# Reading the interface of a minibinder for DinB

The target, damage-inducible protein DinB from Paenibacillaceae: MTEIVMDMYHFHVWANRTILKRLKEIPREVYTQELTSVFPSVSKVMPHIYITDLCWYRILSGENMSDAMEHAHGLKEQIEALELEELEVKFSELAESYKALLGQLKHLDQTIVVDNPYAGIRDTSYSEIILQTVNHATYHRGNITAMLRQMGYPSVMTEYALYWYSK

The starting design, a 77-residue minibinder: SEAEEALYREEEVQLRQVMRILFKKRYGGWSDEQIEELIDYYINNKDDQLALMEEFEIFLFFFFGEADTFIRLLKKR

In silico complex, binder last:
Amino acid sequence: MTEIVMDMYHFHVWANRTILKRLKEIPREVYTQELTSVFPSVSKVMPHIYITDLCWYRILSGENMSDAMEHAHGLKEQIEALELEELEVKFSELAESYKALLGQLKHLDQTIVVDNPYAGIRDTSYSEIILQTVNHATYHRGNITAMLRQMGYPSVMTEYALYWYSK
Amino acid sequence: SEAEEALYREEEVQLRQVMRILFKKRYGGWSDEQIEELIDYYINNKDDQLALMEEFEIFLFFFFGEADTFIRLLKKR
């Protein structure tokens, strides 16, 4: 397992915890406020990240992509309805499961066949899936920062380089 | 509003990128020109565009995370 891919995943866990902590500090009405923005409200972004993380976790566990996508997407309304404290618990539980799975993987450059029913078949390494998990959430945390600024609230910094000095 | 129109145009760019991926895989024998013509058709035909987004709801959830906002804007048009 390459050290950098594991470090990126640990960054991912830290970054999600950091932004969830910030979201608990803002007024609830701001968290749920409808916006003309990339998501209808801030409250839709972390659930989307969670569901996508869960989908990649299940694919890493050996599920075919079609089943993983249907399973994770089927939780959309449930996860979106959670209070922030409950959502934070869900993220922590998933992070523990994902880390345990990573500890079982012997060669991160090993590939599996990922069969996307809509986009096709691709030989995909464990490293690529882990980095996709990390990259996807990073993209959407940027959305949260911009949306909070639109409403007059500062976000928090969740940059990878900051993580180096926060360990 | 002006802000809503600007956001719609930004999201349309992303929807085109996602549709290109989808269509290139589903219509592998088609030329790039034929794929772009199909994309243009869906972009210019609201009801067909909405039907496409419903048909590929799960795919779009994962690969066009902003789909809910785009659907809301599209329906206003």
């Amino acid at each position: 397992m390459t050290e950098i891919v594991m470090d990126m995943y640990h960054f991912h866990v830290w970054a999600n915890r950091t932004i969830l902590k910030r979201l608990k500090e803002i007024p609830r009405e701001v968290y749920t406020q409808e916006l003309t923005s990339v998501f209808p409200s801030v409250s839709k972004v972390m659930p989307h990240i969670y569901i996508t993380d869960l989908c990649w976790y299940r694919i890493l566990s050996g599920e075919n992509m079609s089943d993983a996508m249907e399973h994770a997407h089927g939780l959309k309304e449930q996860i979106e309805a959670l209070e922030l404290e409950e959502l934070e618990v869900k993220f922590s539980e998933l992070a523990e499961s994902y880390k345990a799975l990573l500890g079982q993987l012997k060669h991160l450059d090993q590939t599996i066949v990922v069969d996307n029913p809509y986009a096709g078949i691709r030989d995909t390494s464990y490293s690529e899936i882990i980095l996709q998990t990390v990259n996807h959430a990073t993209y959407h945390r940027g959305n949260i920062t911009a949306m909070l600024r639109q409403m007059g609230y500062p976000s928090v910094m969740t940059e990878y380089a900051l993580y180096w000095y926060s360990k | 509003s002006e802000a809503e129109e600007a956001l719609y145009r930004e999201e349309e760019v992303q929807l085109r990128q996602v549709m290109r991926i989808l269509f290139k895989k589903r219509y592998g024998g088609w030329s790039d020109e034929q794929i772009e013509e199909l994309i243009d058709y869906y972009i210019n035909n609201k009801d067909d565009q909405l039907a496409l987004m419903e048909e590929f709801e799960i795919f779009l959830f994962f690969f066009f995370g902003e789909a809910d906002t785009f659907i809301r804007l599209l329906k206003k048009r």

The site on the target has three parts. A loop runs from Glu34 to Pro40. A helical surface carries His48, Ile51, Met69 and His73, along with the charged Lys44 and Lys76. A further patch surrounds Tyr118 and Ala119. The binder faces these with helices 1, 3 and 4.

All structures and outcomes here are computed predictions that no measurement has verified. Each trial makes one or more substitutions in the binder and is compared with the working design, the best one up to that point.

## Around the target's Glu34 to Pro40 loop

Binder Asp68, in helix 4, rests against target Pro40 and forms a salt bridge with target Lys76. What is the verdict on Asp68Glu?

Favourable: binding is predicted to improve, and Glu68 enters the working design. It keeps both contacts and adds a salt bridge to target Lys44. The extra methylene probably lets the carboxylate reach both lysines, outweighing its closeness to the like charge of target Glu80.

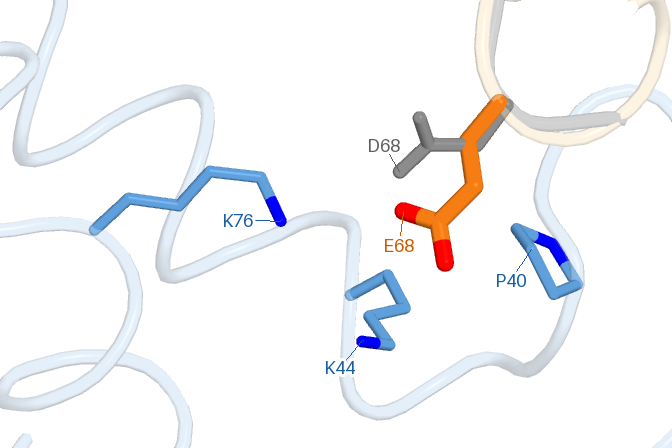
Asp68Glu, with the old side chain gray, the new one orange, and target Pro40, Lys44 and Lys76 blue. Only one of the repeated predictions is pictured each time, with dashes for its possible hydrogen bonds; the discussion ignores those that don't recur across predictions.

Binder Gly65, in helix 4, only grazes target Phe39 and His48. Does Gly65Pro give a better binder, a worse one, or an equivalent?

The prediction is roughly equivalent, so the working design stays as it is. Proline lies against both target rings, but binder Glu66 loses its hydrogen bond to target Tyr139. The gain and loss may cancel.

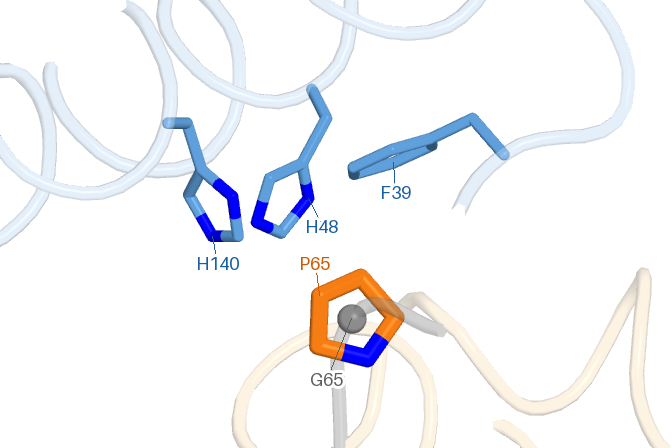
Gly65Pro beside target Phe39, His48 and His140.

Binder Arg72, in helix 4, forms a salt bridge with target Glu34 and touches target Pro40, though it lies near the positive target Lys44. Does the Arg72Trp variant hold onto the target as well as before?

No, it is predicted to hold on less well, and Arg72 stays. Tryptophan contacts target Glu34, Leu35 and Pro40, which apparently cannot make up for the salt bridge. Binder Leu7, Lys25 and Glu66 also lose their respective links to target Ser37, Gly120 and Tyr139.

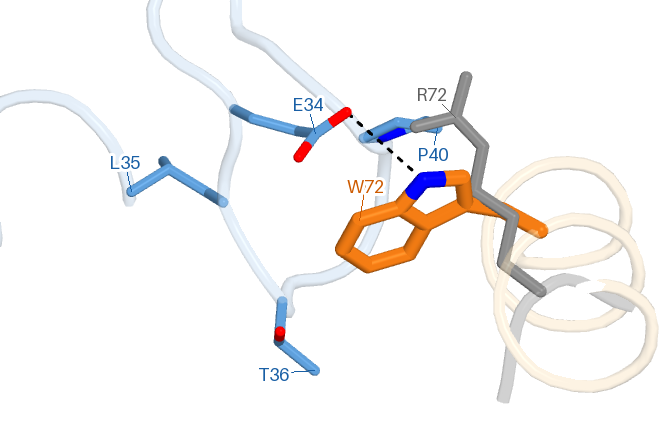
Arg72Trp beside target Glu34, Leu35, Thr36 and Pro40.

Binder Phe59, in helix 3, leans on target Tyr118, while binder Thr69, in helix 4, hydrogen-bonds to the backbone of target Ser37 and Val38. What is the binding verdict on Phe59Ser/Thr69Tyr?

Unfavourable: much weaker binding is predicted, and neither substitution is kept. The binder can no longer be placed reliably, so its new contacts are unknown. Serine gives up an aromatic surface, and tyrosine may be too bulky to sit against the loop. Either could be responsible.

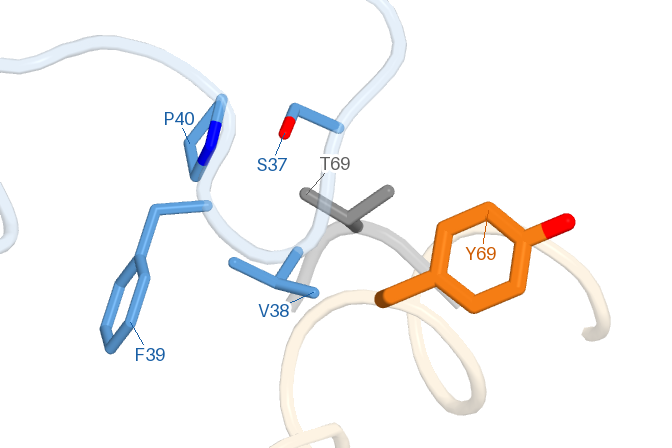
Thr69Tyr beside target Ser37, Val38, Phe39 and Pro40.

Binder Leu7, in helix 1, sits against target Thr36 and Ser37. Would passing over Leu7Tyr mean missing a better binder?

No, predicted binding declines, so Leu7 remains. Tyrosine still touches target Thr36 and hydrogen-bonds to the backbone of target Ser37, but the bond between binder Glu66 and target Tyr139 disappears. A new hydrogen bond must replace bonds to water, so it may be worth less here than leucine's fit.

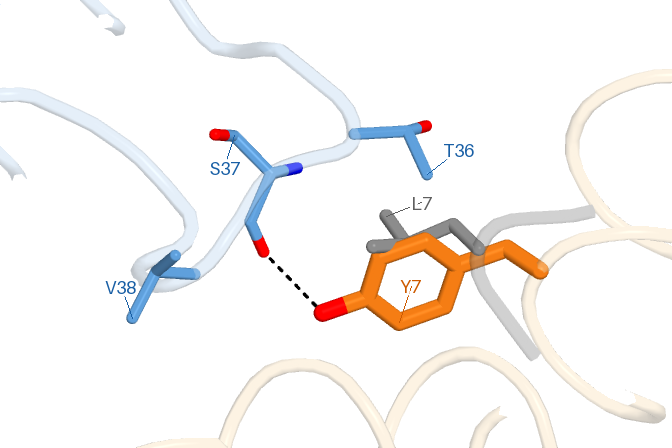
Leu7Tyr beside target Thr36, Ser37 and Val38.

## The target's helical surface and its lysines

In helix 1, binder Glu4 touches target Thr36 and binder Ile21 touches target Ala119. In helix 3, binder Phe61 nestles among target His48, Ile51, His73 and Lys76. If Glu4Phe/Ile21Gln/Phe61Gln is introduced, does binding go down?

Yes, predicted binding drops sharply, and the set is discarded. No dependable model of the complex emerges. Exchanging a well-surrounded ring for a polar amide at position 61 is a plausible cause, but the other two substitutions may contribute.

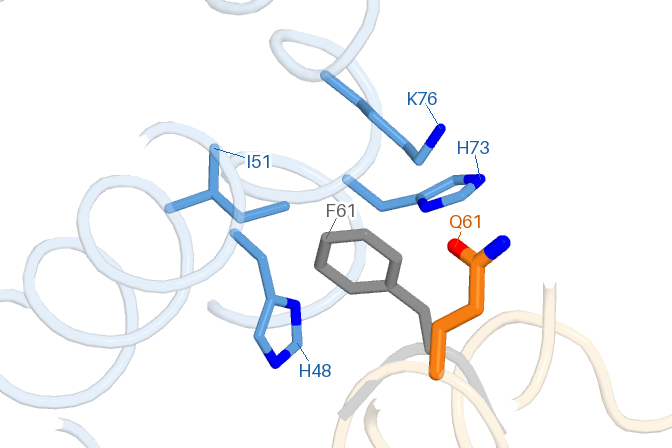
Phe61Gln beside target His48, Ile51, His73 and Lys76.

In helix 3, binder Phe62 fits among target Ile51, Thr52, Cys55, Met69 and His73, and its neighbour Phe63 meets target Met65. What is the verdict on Phe62Tyr/Phe63Ile?

Unfavourable, with far weaker binding expected, so both phenylalanines stay. The variant's position on the target is uncertain. A hydroxyl may be costly to bury in that largely nonpolar pocket, and isoleucine may fall short of the methionine, but the trial does not separate these effects.

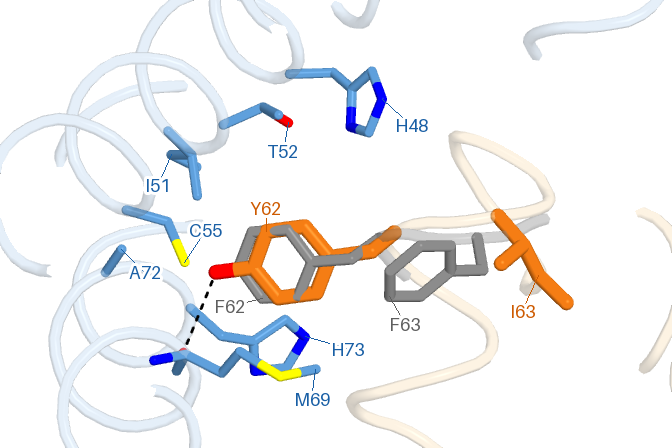
Phe62Tyr/Phe63Ile beside target His48, Ile51, Thr52, Cys55, Met69, Ala72 and His73.

Binder Glu68 touches target Pro40 and bridges target Lys44 and Lys76. Does Glu68Met make the binder better, worse, or equivalent?

Far worse, by the prediction, and Glu68 is retained. The variant has no trustworthy bound arrangement. Methionine is similar in length to glutamate but uncharged, which suggests that the negative charge is what matters beside these lysines.

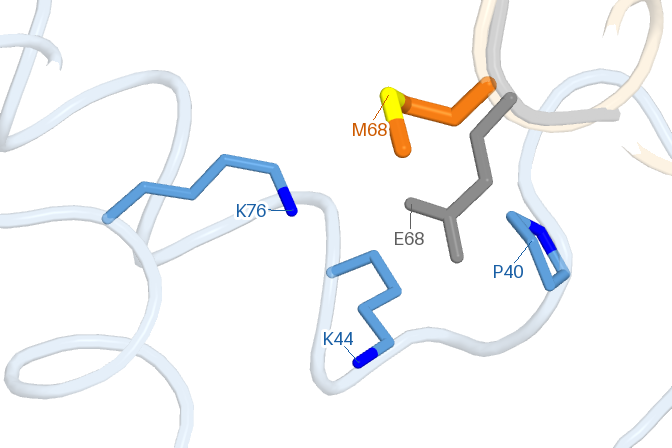
Glu68Met beside target Pro40, Lys44 and Lys76.

Binder Phe59 contacts target Tyr118, and binder Glu68 pairs with the two target lysines. Does Phe59Val/Glu68Gln hold onto the target as well as the working design?

No, its predicted hold is far weaker, and it is set aside. New contacts cannot be assigned with confidence. Glutamine keeps glutamate's shape without its charge, so the result fits the previous trial, although losing the ring at position 59 could also matter.

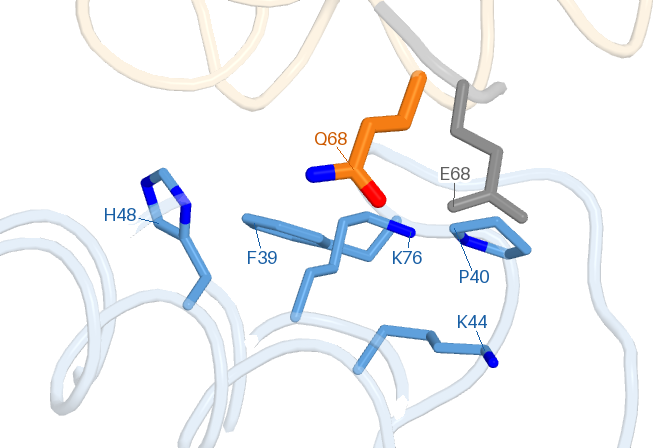
Glu68Gln beside target Phe39, Pro40, Lys44, His48 and Lys76.

Binder Glu11, in helix 1, just brushes target Val38, while binder Phe61 lies among target His48, Ile51, His73 and Lys76. What is the binding verdict on Glu11Leu/Phe61Tyr?

Favourable: stronger binding is predicted, and both substitutions join the working design. Leu11 remains at the fringe, Tyr61 keeps the same partners, and binder Thr69 settles against target Val38. Tyrosine may suit the partly polar surroundings while preserving the ring, but the contacts do not reveal which substitution helps.

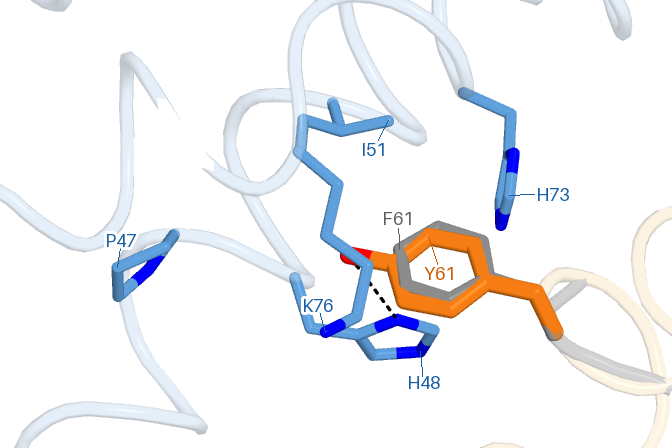
Phe61Tyr beside target Pro47, His48, Ile51, His73 and Lys76.

## The patch around target Tyr118

Binder Lys25, in helix 1, lies along target Tyr118, Ala119 and Gly120, and binder Gly65 skims target Phe39 and His48. Would passing over Lys25Asn/Gly65Pro mean missing a better binder?

Yes, it is predicted to bind better, and both are carried forward. Asn25 touches target Tyr118 and Ala119 and hydrogen-bonds to the former's backbone. Pro65 meets target Phe39 and His48, while binder Glu66 and Thr69 lose their hydrogen bonds to target Tyr139 and Ser37, respectively. Gly65Pro alone makes little difference in an earlier working design, so the asparagine's bond is the likelier source of the gain.

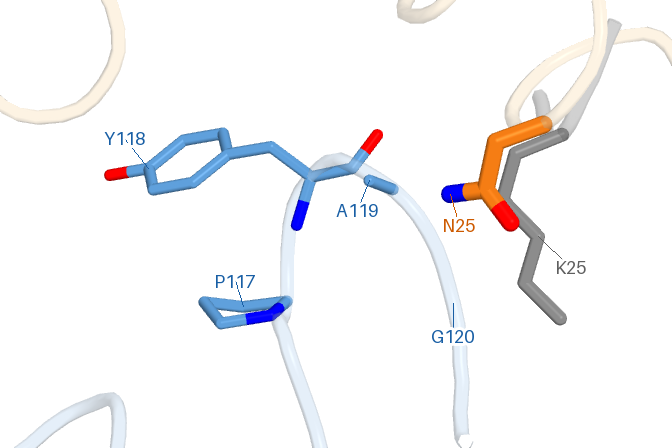
Lys25Asn beside target Pro117, Tyr118, Ala119 and Gly120.

Binder Glu4 now scarcely reaches target Thr36. Binder Leu22, in helix 1, and Phe56, in helix 3, both rest on target Tyr118. If Glu4Arg/Leu22Pro/Phe56Leu is introduced, does binding go down?

No, predicted binding goes up, and all three enter the working design. Leu56 stays against target Tyr118, Pro22 only brushes it, and Arg4 remains peripheral. Binder Pro65 gains contact with target His140. These changes do not clearly explain the improvement, especially as proline usually strains a helix.

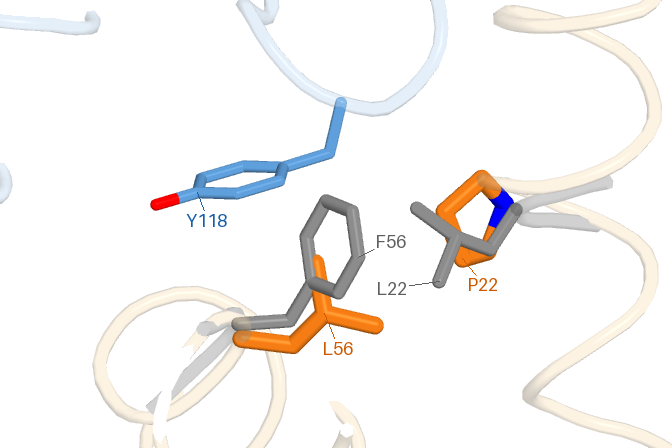
Leu22Pro/Phe56Leu beside target Tyr118.

Binder Arg4 and Pro22 lightly touch target Thr36 and Tyr118, respectively, and binder Asn25 bonds to that tyrosine's backbone. What is the verdict on Arg4Glu/Pro22Ile/Asn25Lys?

Unfavourable, with weaker computed binding, so none is kept. Glu4 and Ile22 make only faint contact. Lys25 stretches along target Tyr118 to Gly120 without the hydrogen bond, and binder Pro65 parts from target His140. This fits a useful role for Asn25, without isolating it.

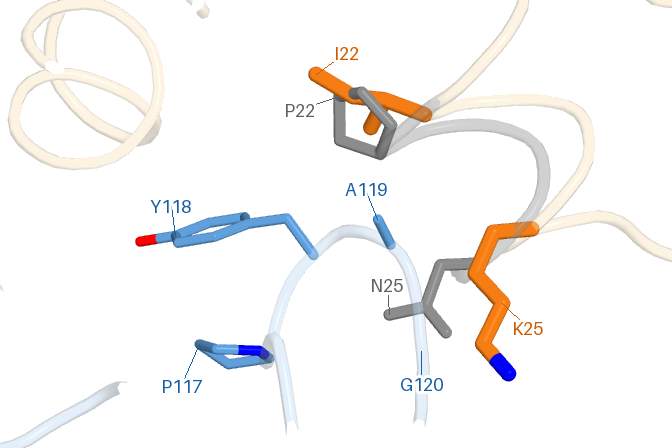
Pro22Ile/Asn25Lys beside target Pro117, Tyr118, Ala119 and Gly120.

## Where binder helices 3 and 4 meet the target

Binder Arg4 grazes target Thr36. Binder Tyr61 contacts target His48, Ile51, His73 and Lys76, and its backbone hydrogen-bonds to that His48. Is Arg4Gln/Tyr61Ile a better binder, a worse one, or an equivalent?

It is modelled as a worse binder and is not adopted. Gln4 stays marginal. Ile61 keeps the backbone bond but no longer nestles against target His48 and Ile51. Binder Phe62 gains target Ala72, while binder Leu7, Glu66 and Glu68 lose packing against target Val38, Phe39 and Lys44, respectively. Isoleucine probably fills this space less well than a ring.

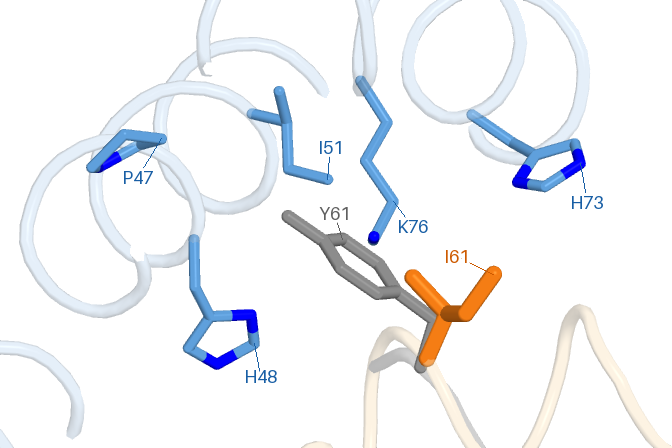
Tyr61Ile beside target Pro47, His48, Ile51, His73 and Lys76.

Binder Phe59 leans on target Tyr118, and binder Glu66, in helix 4, lies against target Val38 and Phe39. Does Phe59Ile/Glu66Ser hold onto the target as well as before?

No, it is expected to hold on less well, and the working design is unchanged. Ile59 touches target Met69 and Tyr118, and Ser66 bonds to the backbone of target Val38. Binder Pro22 and Thr69 also gain interactions. However, binder Tyr61 loses its bond to target His48, and binder Leu7 and Phe63 part from target Val38 and Met65, respectively. Those losses may outweigh the gains.

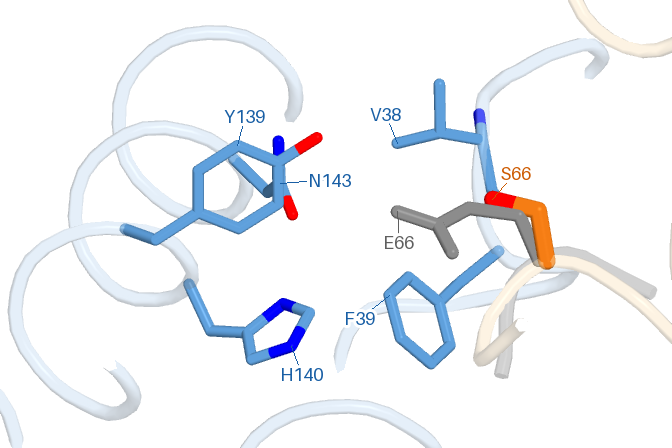
Glu66Ser beside target Val38, Phe39, Tyr139, His140 and Asn143.

Binder Asn25 bonds to the backbone of target Tyr118, binder Ile58 in helix 3 meets target Met69 and His73, and binder Glu66 meets target Val38 and Phe39. What is the binding verdict on Asn25His/Ile58Pro/Glu66Gly?

Unfavourable: weaker binding is predicted, and the set is left out. His25 touches target Tyr118 and Ala119 without the hydrogen bond, while Pro58 and Gly66 hardly reach the target. Binder Pro65 and Thr69 gain contacts with the target loop, but Pro65's packing and Tyr61's backbone bond with target His48 are lost. Proline and glycine may also unsettle their helices, though no single cause can be picked out.

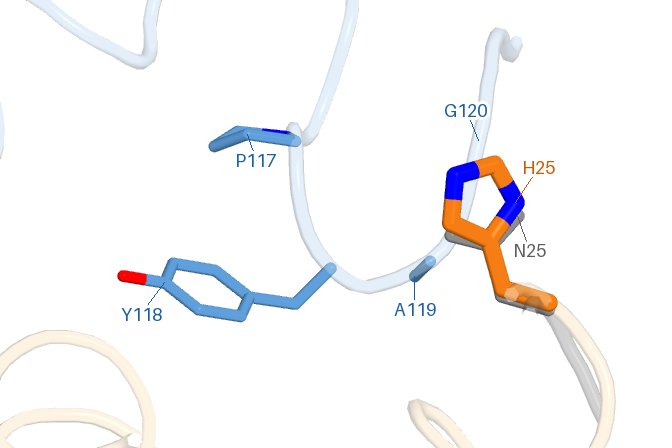
Asn25His beside target Pro117, Tyr118, Ala119 and Gly120.

## The whole interface

The best design carries Glu4Arg/Glu11Leu/Leu22Pro/Lys25Asn/Phe56Leu/Phe61Tyr/Gly65Pro/Asp68Glu and is predicted to bind far better than the starting design.

Its sequence: SEAREALYRELEVQLRQVMRIPFKNRYGGWSDEQIEELIDYYINNKDDQLALMEELEIFLYFFFPEAETFIRLLKKR

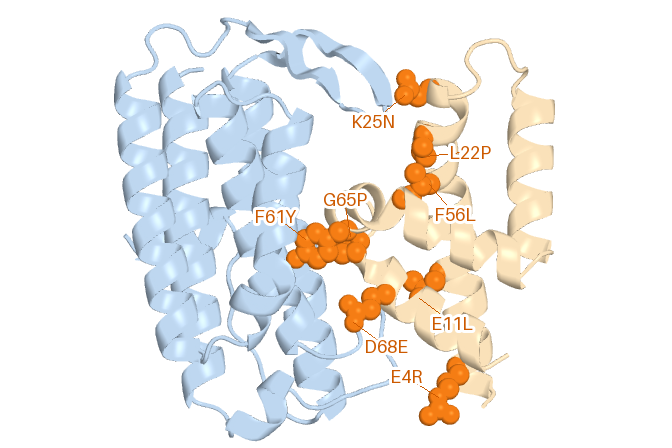
The final complex, with the target pale blue, the binder pale orange, and side chains that differ from the start as orange spheres.

Near the target loop, the predictions favour glutamate at binder position 68, within reach of target Lys44, arginine at 72 opposite target Glu34, and leucine at 7. Single substitutions support each of these choices. They argue against a shorter or uncharged side chain at 68, tryptophan at 72 and tyrosine at 7.

The other preferences rest on combined substitutions and are less certain. On the target's helical surface, the predictions favour an aromatic ring at binder position 61, phenylalanines at 62 and 63, and isoleucine at 58. Around target Tyr118, they favour phenylalanine at binder position 59 and an asparagine at 25 that can bond to the backbone, much as binder Thr69 does at target Val38. Variants that shrink those rings, add a hydroxyl at binder position 62 or put a bulky residue at 69 are all predicted to bind less well.